# Designing a minibinder against the terminase small subunit

The site on the terminase small subunit poses a mixed chemical problem. Its helices display leucine, isoleucine and valine among small polar residues and charges, and a neighbouring loop adds more of both kinds. A binder has to cover the nonpolar surface while leaving polar groups with either a partner or access to water.

Target sequence: MDLFDLRDFKVTISPKALIVPEFKALWDRDESKNKSTALSELAYVYYLSDFKSPYLLSLDISVVKHTVAKDFMKDENYKPDDLVEEAIKKYKSLQETPSMRLLNSSLVTVSKLTDYLESVDLDERDDKNKPIYKPSDITNSLKSIGGIVESLTKVRDQVEKEITQAGALRGQRKKGNREDPR

The starting binder has 65 residues and two helices: EETTEEELEELLKKVKKLRKFIKKMMKRLKHKGVDTRLFEAVDKALGQNEKQIEAYLEENRKEKK

Structure prediction before any mutation:
Amino acid sequence: MDLFDLRDFKVTISPKALIVPEFKALWDRDESKNKSTALSELAYVYYLSDFKSPYLLSLDISVVKHTVAKDFMKDENYKPDDLVEEAIKKYKSLQETPSMRLLNSSLVTVSKLTDYLESVDLDERDDKNKPIYKPSDITNSLKSIGGIVESLTKVRDQVEKEITQAGALRGQRKKGNREDPR
Amino acid sequence: EETTEEELEELLKKVKKLRKFIKKMMKRLKHKGVDTRLFEAVDKALGQNEKQIEAYLEENRKEKK
């Protein structure tokens, strides 16, 4: 589903996207002729929630939010209001399949594991004065997580292409002959 | 150029490898009395990811027949 168009380093909105009430609300509340505020808000929505977004490669959602706010709202302390939050929620739901929901949930969980592993005290010892953590176990786990994130990025790019190609006709995954109109 | 099937197969291998490390670490940490609830949640989520990847791969094989 192509609701946004990325041209000349700007996010623009497809006319089809204005059918979505949450996006139309952002668009209509900007009374300027150039719609600069609405376009910044929609860029924030896109880069925070589109699974193609290069910003979502970070495992830390706080870093993602600050970086996107800095780049597109020119305010790294930007706090989205309710209309922007509803647009984010809506856009995530429009892209989400059961598979993508599980992949994204796993990415969030792996991010929490990364935070834990990076914060462990390698000098911490048990009641027999033996180290609780082995540095190699931490390093191997972080390397494995990095490989998973890399692979998830590639998979999400491919699934996005499948969603875009099928969005007009397939609808559901039901299979019949090769030219199933659903 | 890699296909979606090849990317999913590679991801599946990496998920299984991480689950192996997590299970090894959970055994060590439980023996030392350390809370493993985060590792258990990660292993469960990766297990669901594993099943989803396998379902995609099975569906793709059926389509090629």

All structures and binding outcomes here are computational predictions, untested by experiment. Each round mutates the current lead and is judged against it.

## Round 1: Glu7Ala and Asn49Trp

The Glu7Ala/Asn49Trp variant shows better predicted binding. In binder helix 2, Asn49 only grazes the target, whereas Trp49 lies against target Leu102, Ser106, Ile148 and Leu152 and hydrogen bonds to Ser106 and the Leu102 backbone. In helix 1, Ala7 keeps the contact with target Lys154 and adds Val155. Extra nonpolar burial may explain the gain, though neither mutation is tested alone. This becomes the current lead.

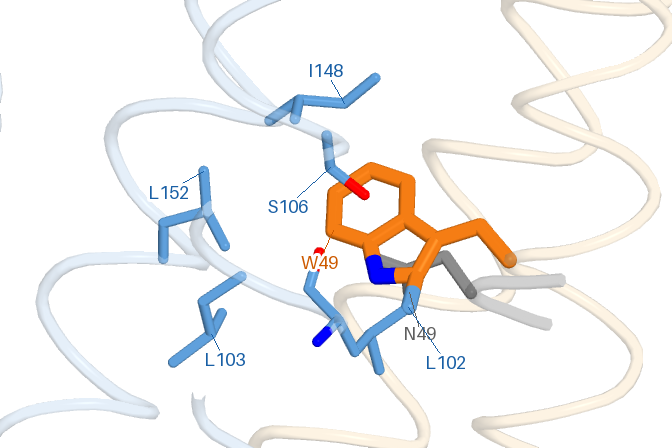
Asn49Trp beside target Leu102, Ser106, Ile148 and Leu152, with the old side chain gray, the new one orange and target residues blue. Throughout, dashed lines are the polar contacts of just the one model drawn; some don't hold up in repeat predictions, and the text doesn't count them.

## Round 2: Met25Tyr and Ile53Met

For modelled binding, this pair is highly detrimental, and no reliable complex emerges. In the lead, Met25 of helix 1 rests on target Leu117 and Asp137, and Ile53 of helix 2 on Leu102. A rigid tyrosine ring may not fit where flexible methionine does, but the change at 53 could also be responsible. Both are dropped.

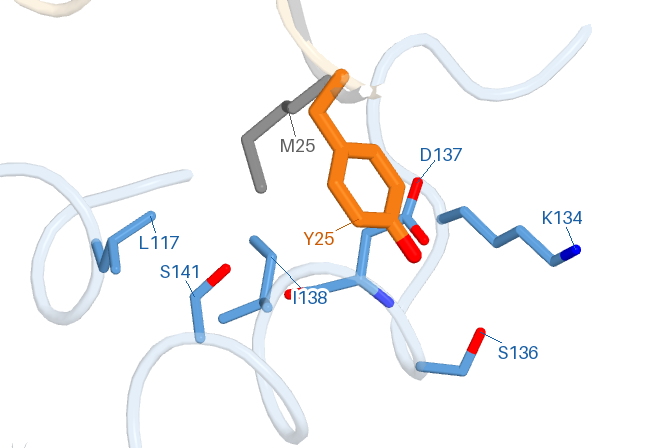
Met25Tyr, overlaid on the earlier pose, near target Leu117 and Asp137.

## Round 3: Lys14Gln and Trp49Leu

These mutations are computed to give tighter binding. Lys14 in helix 1 forms a salt bridge with target Glu150 and hydrogen bonds to Ser151 and the Gly147 backbone; Gln14 simply lies against Gly147 and Ile148. Leu49 keeps only Leu102 of tryptophan's partners. Binder Lys24 gains a salt bridge with target Asp137, but the contacts, mostly losses, do not readily explain the improvement. Both mutations enter the current lead.

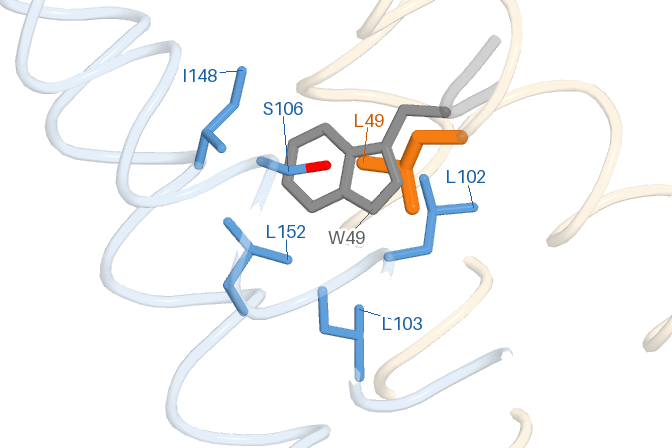
Trp49Leu near target Leu102, Ser106, Ile148 and Leu152.

## Round 4: Arg28Phe and Leu38Gln

The variant's predicted affinity falls sharply, and its placement is uncertain. In the lead, Arg28 of helix 1 hydrogen bonds to the target's loop backbone at Pro131 and Ile132, which phenylalanine's side chain cannot do. Leu38 of helix 2 covers target Tyr116, where glutamine would be more polar. Either change could matter, and neither is kept.

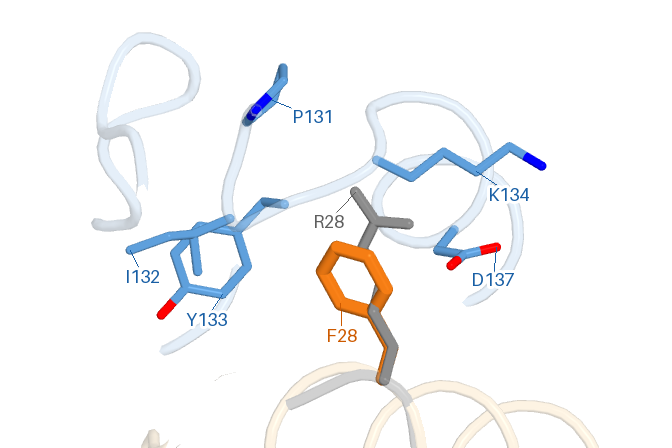
Arg28Phe, overlaid on the earlier pose, near target Pro131 and Ile132.

## Round 5: Glu1Ser and Leu38Gln

With these installed, the design is expected to be a far inferior binder, again without a dependable pose. Glu1, at the binder's N terminus, has no lasting target contact. Suspicion therefore falls on replacing the leucine against target Tyr116 with an amide that is costly to bury, although this is an inference. The lead stands.

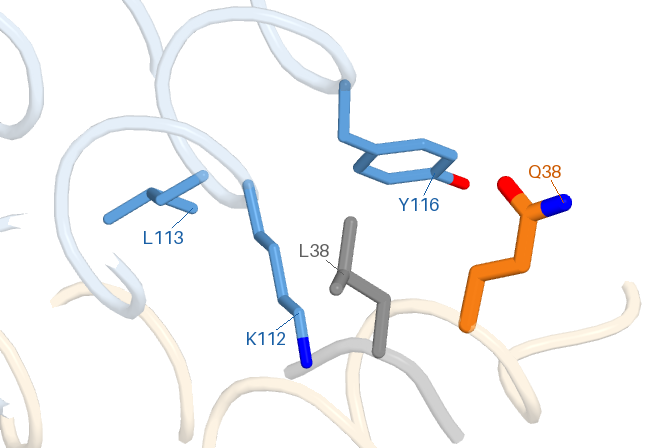
Leu38Gln near target Lys112, Leu113 and Tyr116.

## Round 6: Glu1Ser and Arg28Phe

With this pair, the binder appears in the model to bind much less tightly and finds no convincing placement. Leu38 is intact, so the loss of Arg28's hydrogen bonds to the target loop is a possible cause. Still, every pairing of these three mutations fares badly, so none can be singled out. The lead is unchanged.

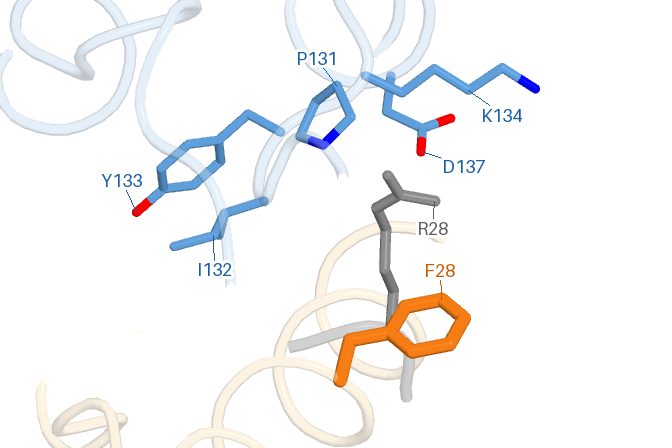
Arg28Phe beside target Pro131, Ile132 and Tyr133.

## Round 7: Leu18Glu and Leu49Lys

This variant shows far poorer predicted binding, with no trustworthy complex. Leu18, midway along helix 1, nestles against target Ser141, Ser144, Ile145 and Ile148, while Leu49 touches Leu102. Both mutations put a charge on largely nonpolar surface, probably giving up hydration with no countercharge in return. They are discarded.

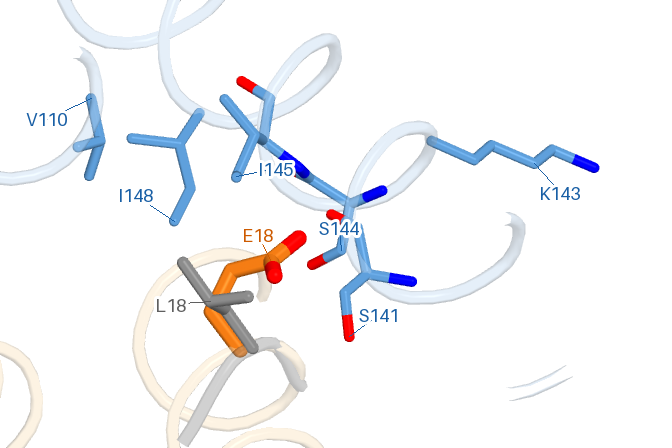
Leu18Glu, overlaid on the earlier pose, near target Ser144, Ile145 and Ile148.

## Round 8: Leu11Glu and Leu29Val

As far as predicted binding goes, the pair is severely detrimental and leaves the pose unresolved. Both sites are in helix 1: Leu11 meets target Ser151 and Leu152, and Leu29 meets loop residue Tyr133. Glutamate likely suits the first patch poorly, while valine has less reach and favors helices less than leucine. Neither is retained.

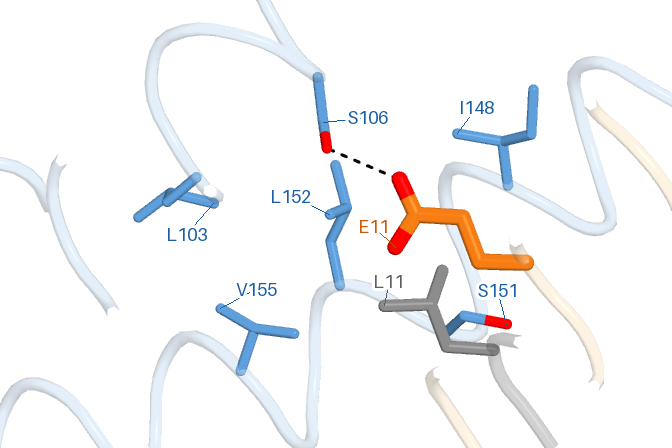
Leu11Glu near target Ile148, Ser151, Leu152 and Val155.

## Round 9: Ala7Val and Leu38Trp

The computed result is much weaker binding. Val7 adds target Lys154 to alanine's contact with Val155, and Trp38 spreads from Tyr116 onto Lys112 and Leu113. Meanwhile helix 1 loses contacts, between binder Gln14 and target Ile148 and from binder Leu18 and Phe21 to Ser144. The added bulk may shift the binder out of its fit. The lead stays as it is.

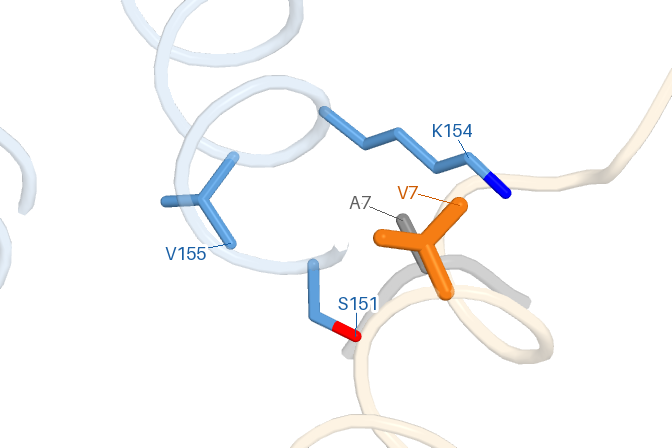
Ala7Val beside target Ser151, Lys154 and Val155.

## Round 10: Glu2Lys and Gln14Ala

This variant's modelled affinity decreases greatly. Glu2, at the start of helix 1, forms a salt bridge with target Lys154 and a backbone hydrogen bond to Gln158; Lys2 instead brings like charges together. Ala14 keeps target Ile148 but loses Gly147. Repulsion and reduced coverage may both contribute, and the pair is set aside.

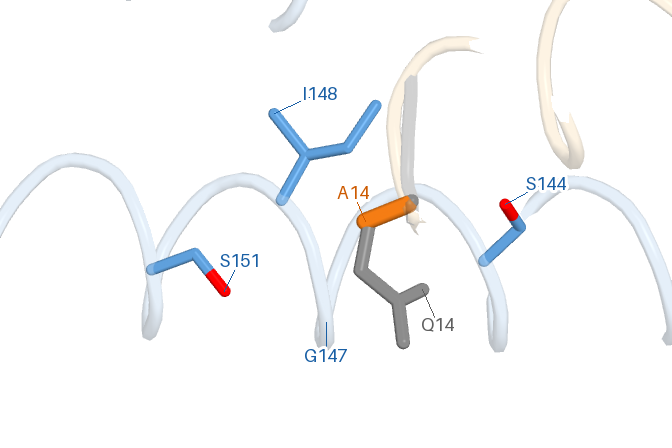
Gln14Ala near target Gly147 and Ile148.

## Round 11: Phe21Asn and Arg28Phe

With these installed, the design is predicted to be a superior binder. Phe21 in helix 1 lies on target Asn140, Ser141 and Ser144, whereas Asn21 only skims Asp137, Asn140 and Ser141. Phe28 gives up the loop hydrogen bonds and just brushes Pro131 and Ile132.

A small amide may suit the polar patch better than a ring, but no new contact explains the gain. Arg28's hydrogen bonds are evidently dispensable in this combination, despite rounds 4 and 6. The variant becomes the current lead.

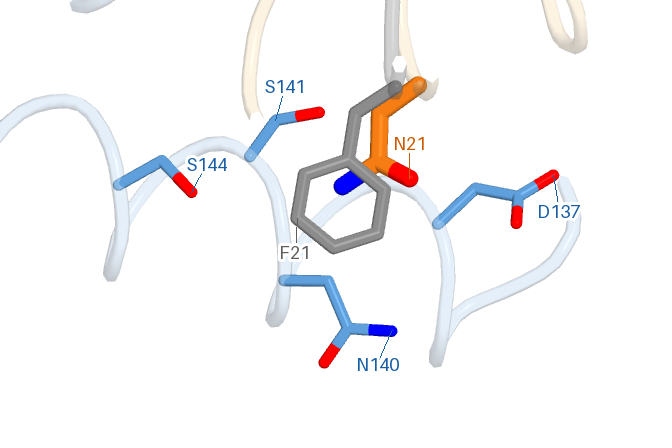
Phe21Asn beside target Asp137, Asn140, Ser141 and Ser144.

## Round 12: Glu1Ser, Lys24His and Glu63Ala

With these three, the binder appears in the model to bind more tightly. Unlike Glu1, Ser1 engages the target, through a backbone hydrogen bond to Glu162, which binder Thr4 now also hydrogen bonds. His24 in helix 1 gives up lysine's salt bridge with target Asp137 but avoids its like-charge approach to Lys134. Position 63, late in helix 2, has no steady contact either way, and binder Glu2 loses its bridge to Lys154.

Relief of repulsion at positions 1 and 24 may help. All three are carried forward, so Ser1 and Phe28, unfavorable together in round 6, now share the current lead.

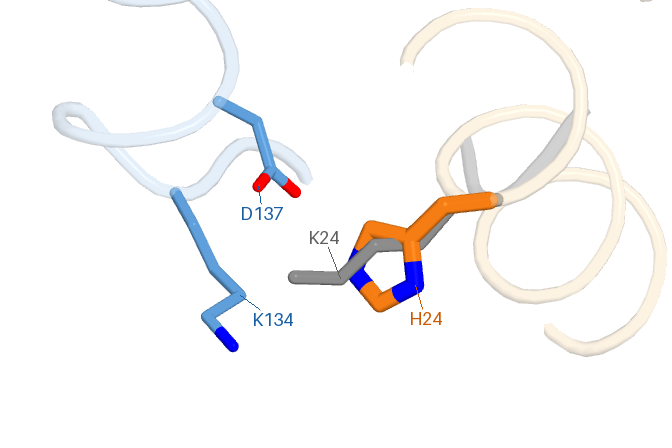
Lys24His near target Lys134 and Asp137.

## Round 13: Leu8Val and Met25Ile

The variant shows poorer predicted binding. Val8 keeps target Val155 and adds Leu102, while Ile25 touches Asp137 as methionine does. Elsewhere some contacts appear, but binder Leu11, Leu18 and Ile22 lose target Ile148, Ile145 and Leu113, respectively. Two β-branched residues in helix 1 may disturb how its nonpolar face sits. Neither is adopted.

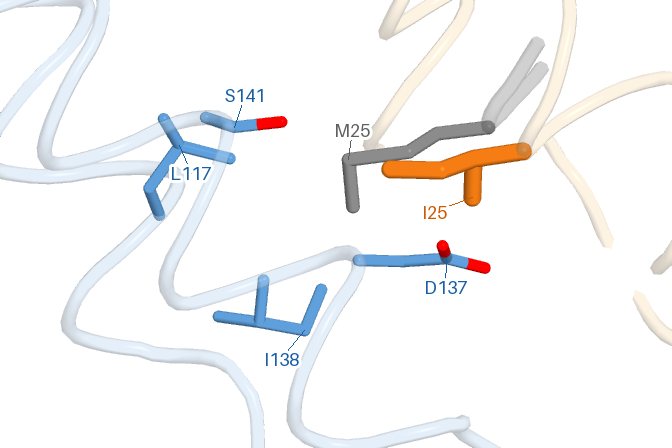
Met25Ile near target Leu117, Asp137 and Ser141.

## Round 14: Lys17Met and Lys32Gly

For computed binding, this pair is detrimental. In helix 1, position 17 makes only glancing contact with target Ser144 as either residue. Lys32, at the helix's end, forms a salt bridge with target Asp126 and rests on Ile132; glycine loses both interactions. That is the likelier cause, even though binder Val34 picks up Ile132. The lead is retained.

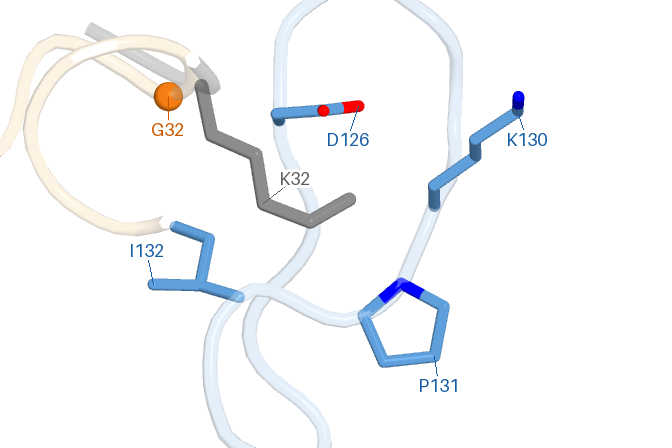
Lys32Gly near target Asp126 and Ile132.

## Round 15: Ile22Met, Met25Ile and Leu38Gln

The computation gives much weaker binding and no credible pose. In the lead, Ile22, Met25 and Leu38 contact target Leu113, Asp137 and Tyr116, respectively. Ile25 and Gln38 have each appeared only in unfavorable variants, but always with other mutations, so the blame cannot be divided. None is kept.

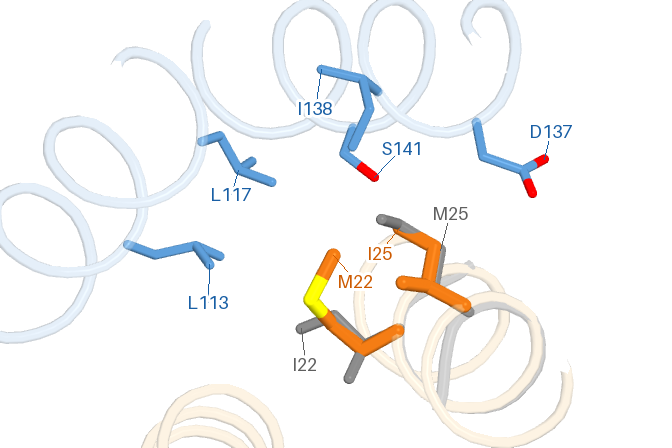
Ile22Met and Met25Ile near target Leu113, Leu117 and Asp137.

## The best design and what the target favors

The round 12 design is the best overall, with a confidently modelled interface and far better predicted binding than the start. It carries Glu1Ser, Glu7Ala, Lys14Gln, Phe21Asn, Lys24His, Arg28Phe, Asn49Leu and Glu63Ala.

Final sequence: SETTEEALEELLKQVKKLRKNIKHMMKFLKHKGVDTRLFEAVDKALGQLEKQIEAYLEENRKAKK

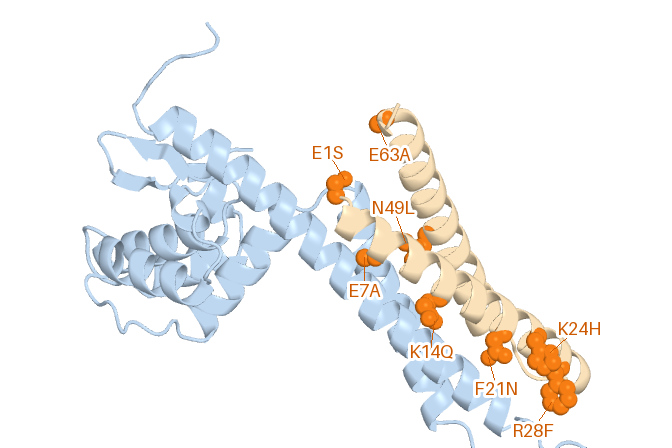
The final complex, with the target pale blue, the binder pale orange and side chains that differ from the start as orange spheres.

The predictions favor a nonpolar core along both binder helices. In helix 1, Ala7 and Leu8 cover target Val155, Leu11, Val15 and Leu18 converge on Ile148, and Ile22 meets Leu113. In helix 2, Leu38, Phe39 and Val42 cover target Tyr116, Leu113 and Thr109, and Leu49 meets Leu102. At the target loop, Leu29 supplies nonpolar contact and Lys32 a positive partner for Asp126.

Around this core, the models favor mostly uncharged side chains: Gln14 by target Gly147, Asn21 and His24 by the polar patch, flexible Met25 at Asp137, and Ser1 near Glu162. They disfavor variants with charges at binder positions 11, 18 or 49, glutamine or tryptophan at 38, ringed or branched residues at 25, glycine at 32, or lysine at 2 facing target Lys154. All of these preferences come from combined mutations and may depend on their neighbours.